The target was a MerR family transcriptional regulator from Actinomycetes.

Target sequence: MRIGELARLTGVSVRLLRYYEEQGLLTSRRAGGGHRHYTADAVATVARIRALLAAGLPTKVIRDVLPCAVGDGPEVDACVQDLLRRQLRDLDARIAELQAARASLGDLLDASERASAAMRTPA

Starting binder: GPRAEAEATVDRLLRTGMTEDQIFDQFMNWYFTNIVDDDDDDDDEDEVDRRDRALYAMGERLFRELYDELLPLHQ

Predicted starting complex, target first:
Amino acid sequence: MRIGELARLTGVSVRLLRYYEEQGLLTSRRAGGGHRHYTADAVATVARIRALLAAGLPTKVIRDVLPCAVGDGPEVDACVQDLLRRQLRDLDARIAELQAARASLGDLLDASERASAAMRTPA
Amino acid sequence: GPRAEAEATVDRLLRTGMTEDQIFDQFMNWYFTNIVDDDDDDDDEDEVDRRDRALYAMGERLFRELYDELLPLHQ
């Protein structure tokens, strides 16, 4: 199929599809006349790229994961399991940092509220 | 304007706690979705490829300028 049909089927702009190809995530062939031509599998590939981006994986990681994807579902080859576990550990570390920041802000608010209460008589 | 929209986007992405690489990828997806218009199918594919490379470079430069400008405000 040509890039216009792929864009229609996936809901992704033609330029974003070409950007994915430039990043090595999507492959086309040049047909007679020089136009990009995609196999039917390209629809599923674009859906996987979008799902992995939505999960927060950077483009460099997605490029390594896509060749190891198996079937149409979420299954992945064992070759990427360690990579995905590393991404989960990185995400967990970020969550912990945000939770620590939240706790620090809460402590500052509590101290401020105690100072304000000390300046006036409780009702 | 388009630059103000790009600035707001980088600012929002910085608030997420994502890494620079993750923010860059989200920005480039936004840029090609929202800033850069699609071509007609009738365009010469070699000219399209040259324009794409220029637009990619422009997007990367815009991201670099905005990220470097805004990052200190979020630290």

Every structure and effect on binding here is a computed estimate, presumably reasonable but never measured.

The first round combined N29→E and D52→Q, and predicted binding improved. Binder E29 kept asparagine's hydrogen bond to target Y20, adding contact with L16 and a salt bridge to R50. Binder Q52 traded salt bridges with target R15 and R18 for hydrogen bonds to R15, still resting against R18. The new charge pair may have helped, though neither replacement was tested alone. Both entered the running best.

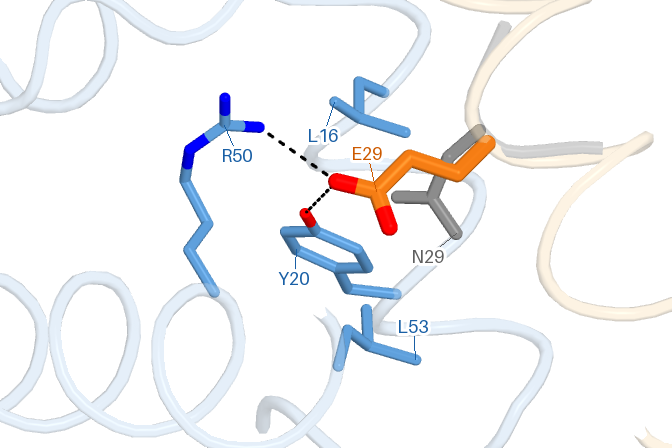
N29→E is shown with the old side chain gray, the new one orange, and target L16, Y20, R50 and L53 blue. Throughout, dashed lines are the polar contacts of just the one model drawn; the text counts only contacts that most of the models share.

Next, D39→V and D40→I lowered predicted binding. In this binder loop, V39 grazed target R15 where aspartate had held no steady contact, while I40 lost a faint touch on R18. Neighboring binder D38 let go of target V14 and the R15 backbone, suggesting that the hydrophobic pair disturbed the loop. Both were dropped.

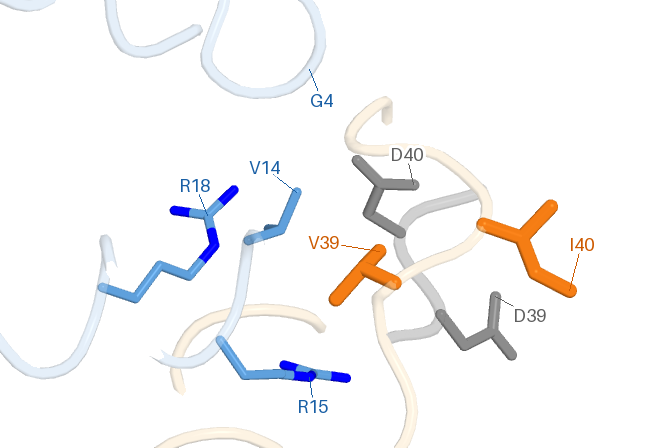
D39→V and D40→I are shown with target V14, R15 and R18.

Engineered into the running best, E29→F and T33→I greatly loosened modelled binding and were discarded. No reliable pose emerged, so the new contacts were unknown. Binder T33 had only brushed target L16, whereas E29 had bonded to Y20 and R50. Phenylalanine can make neither bond, a plausible cost, although isoleucine may have contributed.

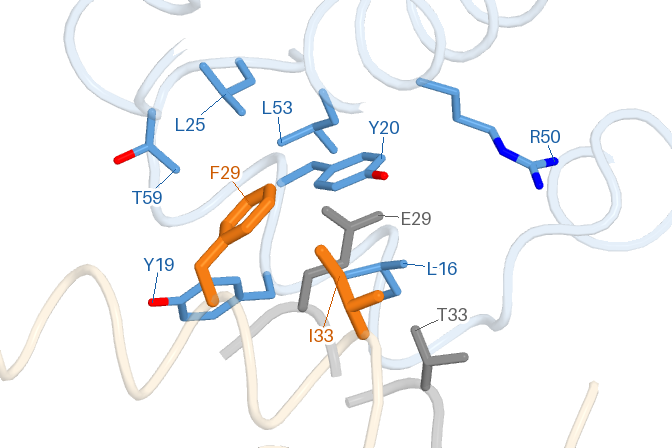
E29→F and T33→I are shown with target L16, Y20 and R50.

Upon D46→W, the complex was predicted to form less readily. The aspartate, in the binder's third helix, had lightly touched target R30; tryptophan found no steady partner. Binder E45 lost its hydrogen bond to the target R36 backbone, although binder D39 regained a salt bridge to R15. An acid may suit this arginine-rich surface better, and D46 stayed.

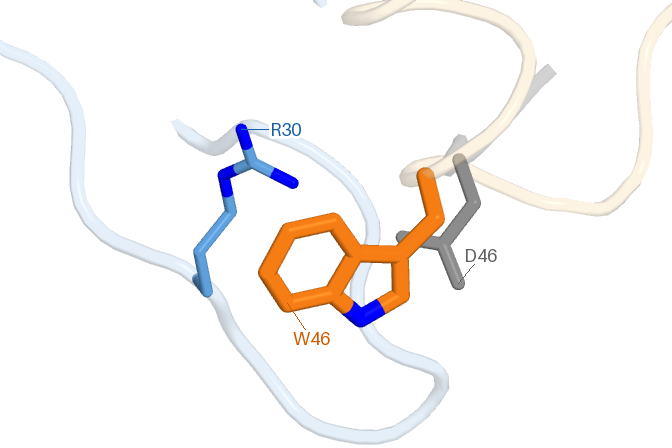
D46→W is shown with target R30.

With D39→E and R51→D, the modelled complex seemed about as tightly bound. The longer E39 reached target V14 and R15 and paired with R18, while D51 removed a positive charge from beside target R15. These apparently favorable contacts did not explain the flat result, and neither replacement was kept.

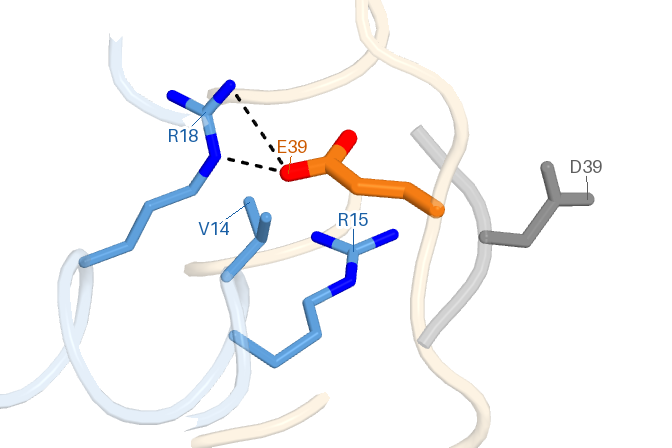
D39→E is shown with target V14, R15 and R18.

In predicted binding, the variant with D38→W and D43→N was impaired. Binder D38 had lain against target S13 and V14, hydrogen bonding to the backbone of V14 and R15. W38 engaged only R15, while binder position 43 skimmed target H35 before and after. A small acceptor probably suited that stretch of backbone better than a bulky ring. The pair was set aside.

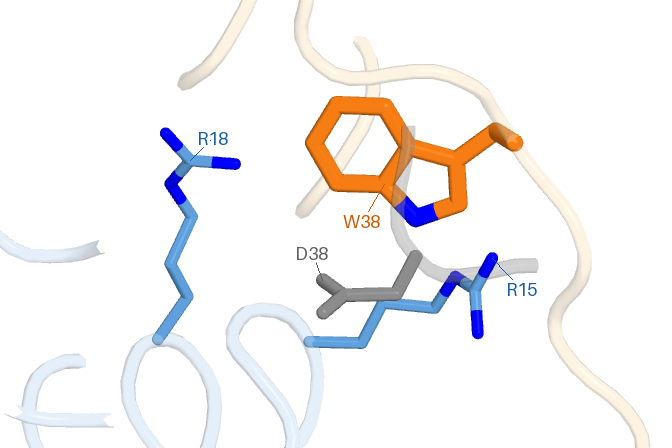
D38→W is shown with target R15 and R18, the old binder laid onto the new pose.

In the seventh round, D25→S and D39→P raised predicted binding. Serine kept the hydrogen bond to the target T59 backbone, gave up the one to its side chain, and settled against P58. Proline met target V14 and R15, where D39 had lacked a steady partner, and binder D21 gained contact with target P58 and K60. A closer helix fit or a stiffer loop could have been responsible. Both replacements were carried forward.

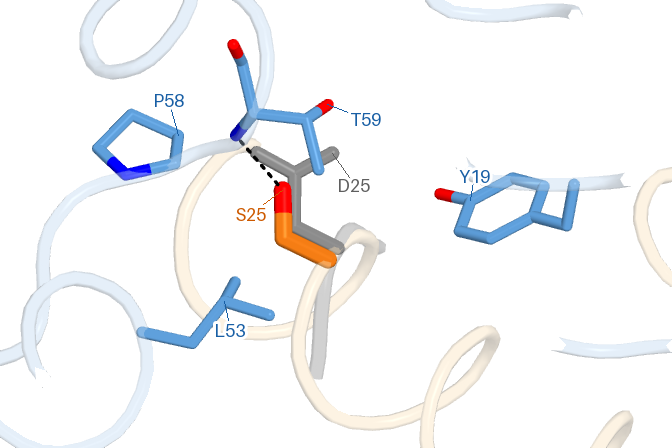
D25→S is shown with target Y19, L53, P58 and T59.

Introduced into the running best, Q26→V and L55→Q loosened computed binding. Valine could not reproduce glutamine's hydrogen bond to the target L53 backbone, and Q55 lost leucine's packing against target R15. Either loss could have outweighed the new hydrogen bond from binder Y56 to target Q23. Neither replacement stayed.

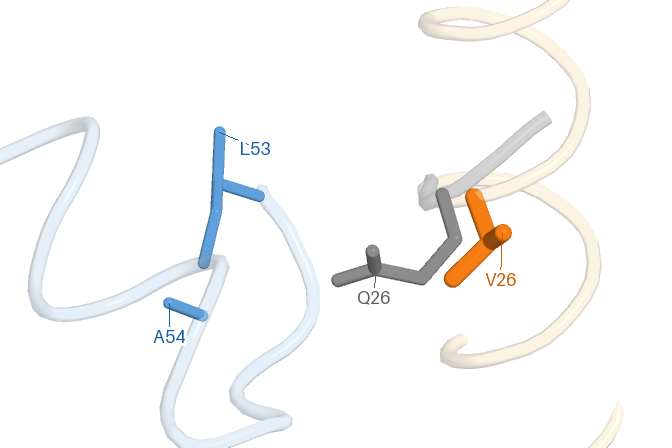
Q26→V is shown with target L53 and A54.

Upon S25→Y, the complex was expected to form far less readily. Tyrosine lay against target Y19, L25 and T59, but lost serine's backbone hydrogen bond and its contact with P58. Binder D21 also parted from target P58 and K60, breaking a salt bridge. The large ring probably wedged this part of the helix away, and serine remained.

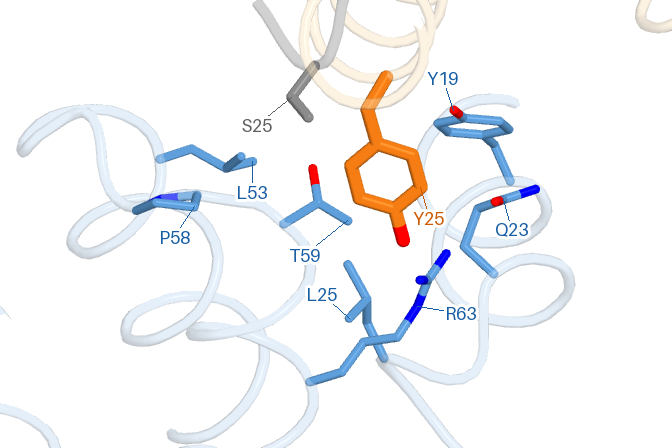
S25→Y is shown with target Y19, L25, P58 and T59.

With Q22→I and S25→V, the predicted complex seemed much more loosely bound. Isoleucine still touched target G56 and P58, and valine touched T59, but the hydrogen bonds to the G56 and T59 backbone vanished. Binder D21 again lost its packing. Covering backbone polar groups without supplying partners was probably costly, and both replacements were rejected.

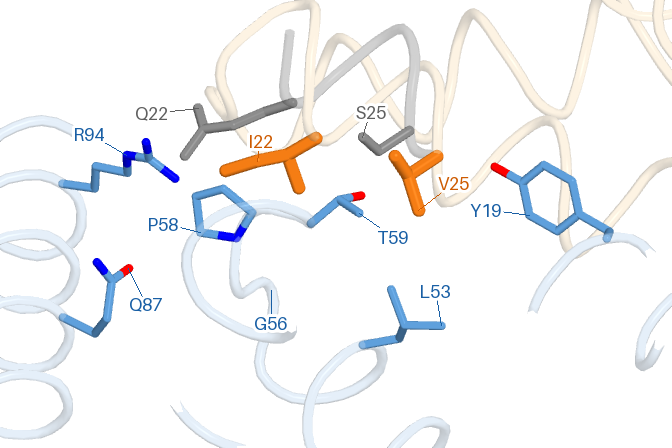
Q22→I and S25→V are shown with target G56, P58 and T59.

For the variant with T16→K and Q26→L, computed binding was essentially unchanged. Binder position 16 lost its backbone hydrogen bond to target R94, and L26 exchanged a hydrogen bond to target L53 for packing against it. Leucine's reach may have allowed compensation that the shorter valine had not. The running best stood.

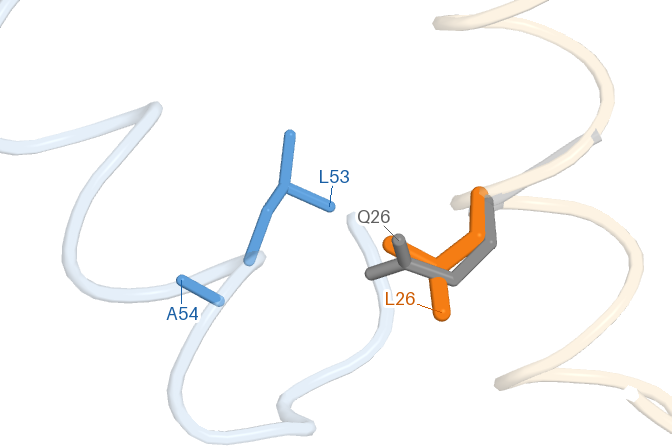
Q26→L is shown with target L53 and A54.

In the twelfth round, Y56→T raised modelled binding. Tyrosine had leaned on target Y19; threonine kept that contact and added packing and a hydrogen bond with E22. Binder E29 also closed against target Y20 and L53, although binder T16 lost its bond to R94. The smaller side chain apparently let the helices seat better, and T56 joined the running best.

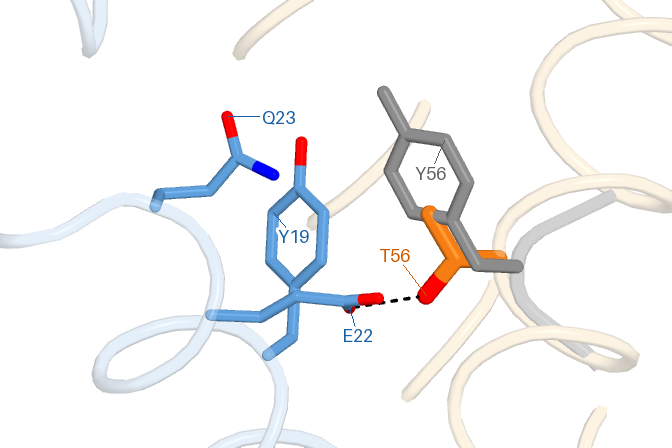
Y56→T is shown with target Y19, E22 and Q23.

Built into the running best, F32→M and R53→Q roughly preserved predicted binding. Like phenylalanine, methionine covered target R15, L16 and Y19 while its backbone bonded to S13, suggesting that an aromatic ring was dispensable. Binder position 53 scarcely reached target E22 in either form. Neither replacement was adopted.

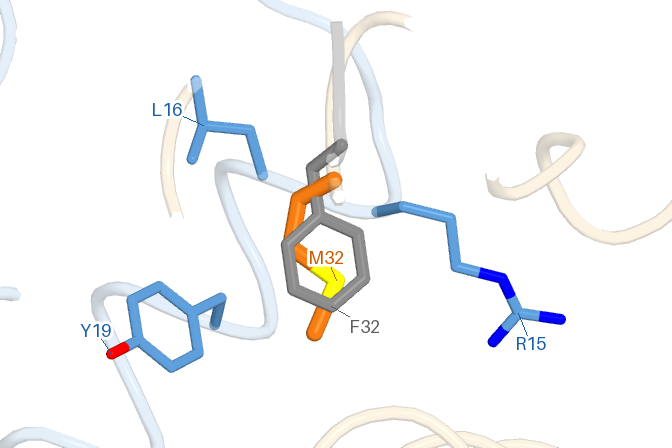
F32→M is shown with target R15, L16 and Y19.

Upon E29→D, the complex was computed to form about as readily. The shorter acid gave up packing against target L16, Y20 and L53 but retained the Y20 hydrogen bond and R50 salt bridge. Those polar links therefore seemed to matter more than the packing. E29 was retained.

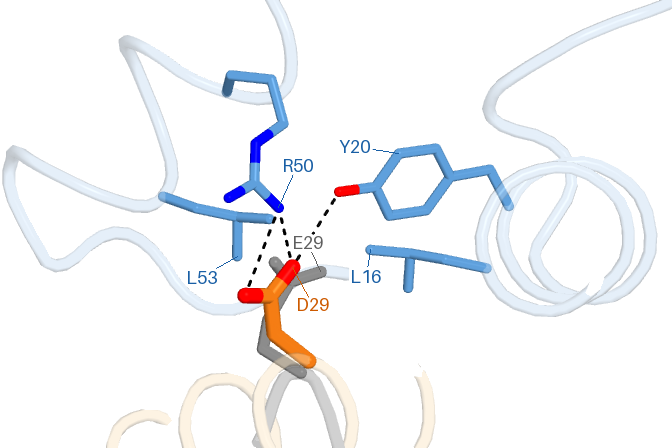
E29→D is shown with target L16, Y20, R50 and L53.

With M18→G and R53→H, the modelled complex seemed about as tightly bound. Glycine shed a marginal contact with target R94, while histidine turned a glancing contact with target E22 into packing and a hydrogen bond. The effects may have been small or may have cancelled, and neither replacement was kept.

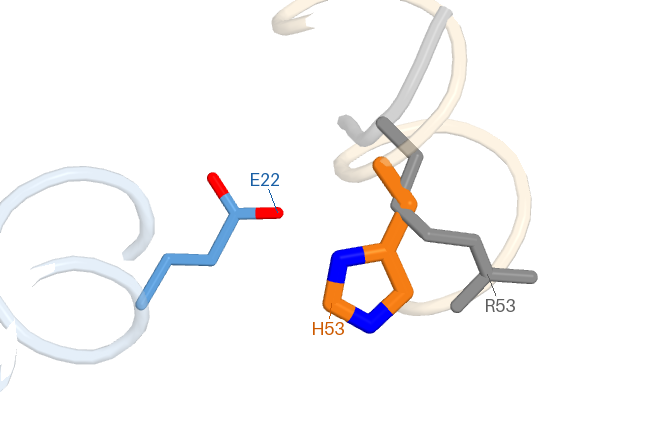
R53→H is shown with target E22.

Predicted binding of the variant with D49→K and T56→H was impaired. Lysine replaced a salt bridge to target R36 with a positive charge near R30 and R36. Histidine still touched target Y19 and bonded to E22, but no longer packed against E22, and binder E29 lost packing with target Y20 and L53. Repulsion and added bulk were both plausible causes, and the pair was dropped.

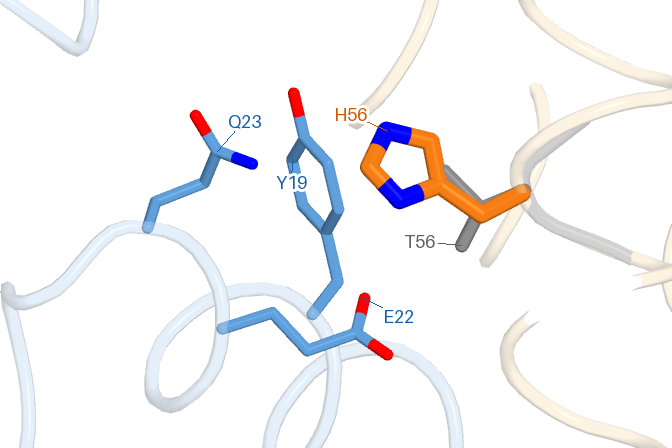
T56→H is shown with target Y19, E22 and Q23, the old binder laid onto the new pose.

The best design overall carried D25→S, N29→E, D39→P, D52→Q and Y56→T. It ranked far above the start in predicted binding, with a confidently modelled interface.

Final binder: GPRAEAEATVDRLLRTGMTEDQIFSQFMEWYFTNIVDDPDDDDDEDEVDRRQRALTAMGERLFRELYDELLPLHQ

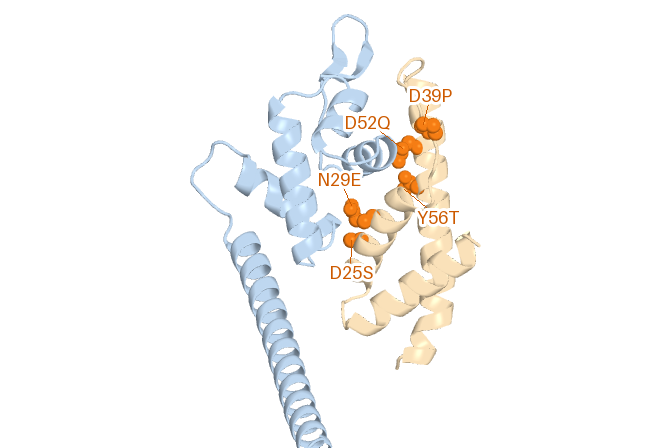
The whole final complex is shown with the target pale blue, the binder pale orange, and side chains that differ from the start as orange spheres.

Against this target, the predictions favored a second binder helix that combined hydrogen bonding with modest packing. Q22 and a small, polar S25 bonded to the target backbone at G56 and T59, with binder D21 paired to K60. Binder position 29 suited either acid, facing target Y20 and R50. Position 26 tolerated glutamine or leucine against target L53, and position 32 phenylalanine or methionine over target R15, L16 and Y19.

In the binder's loop and third helix, the favored designs placed acids at 38, 45 and 49 toward target R15 and R36, Q52 and L55 against target R15, and a compact threonine at 56 beside target Y19 and E22. The predictions argued most strongly against bulk at binder position 25 and, from paired replacements, against nonpolar side chains at 22, 25 and 29. They also disfavored variants with tryptophan in place of the acids at 38 or 46, or with lysine at 49 facing the target's arginines.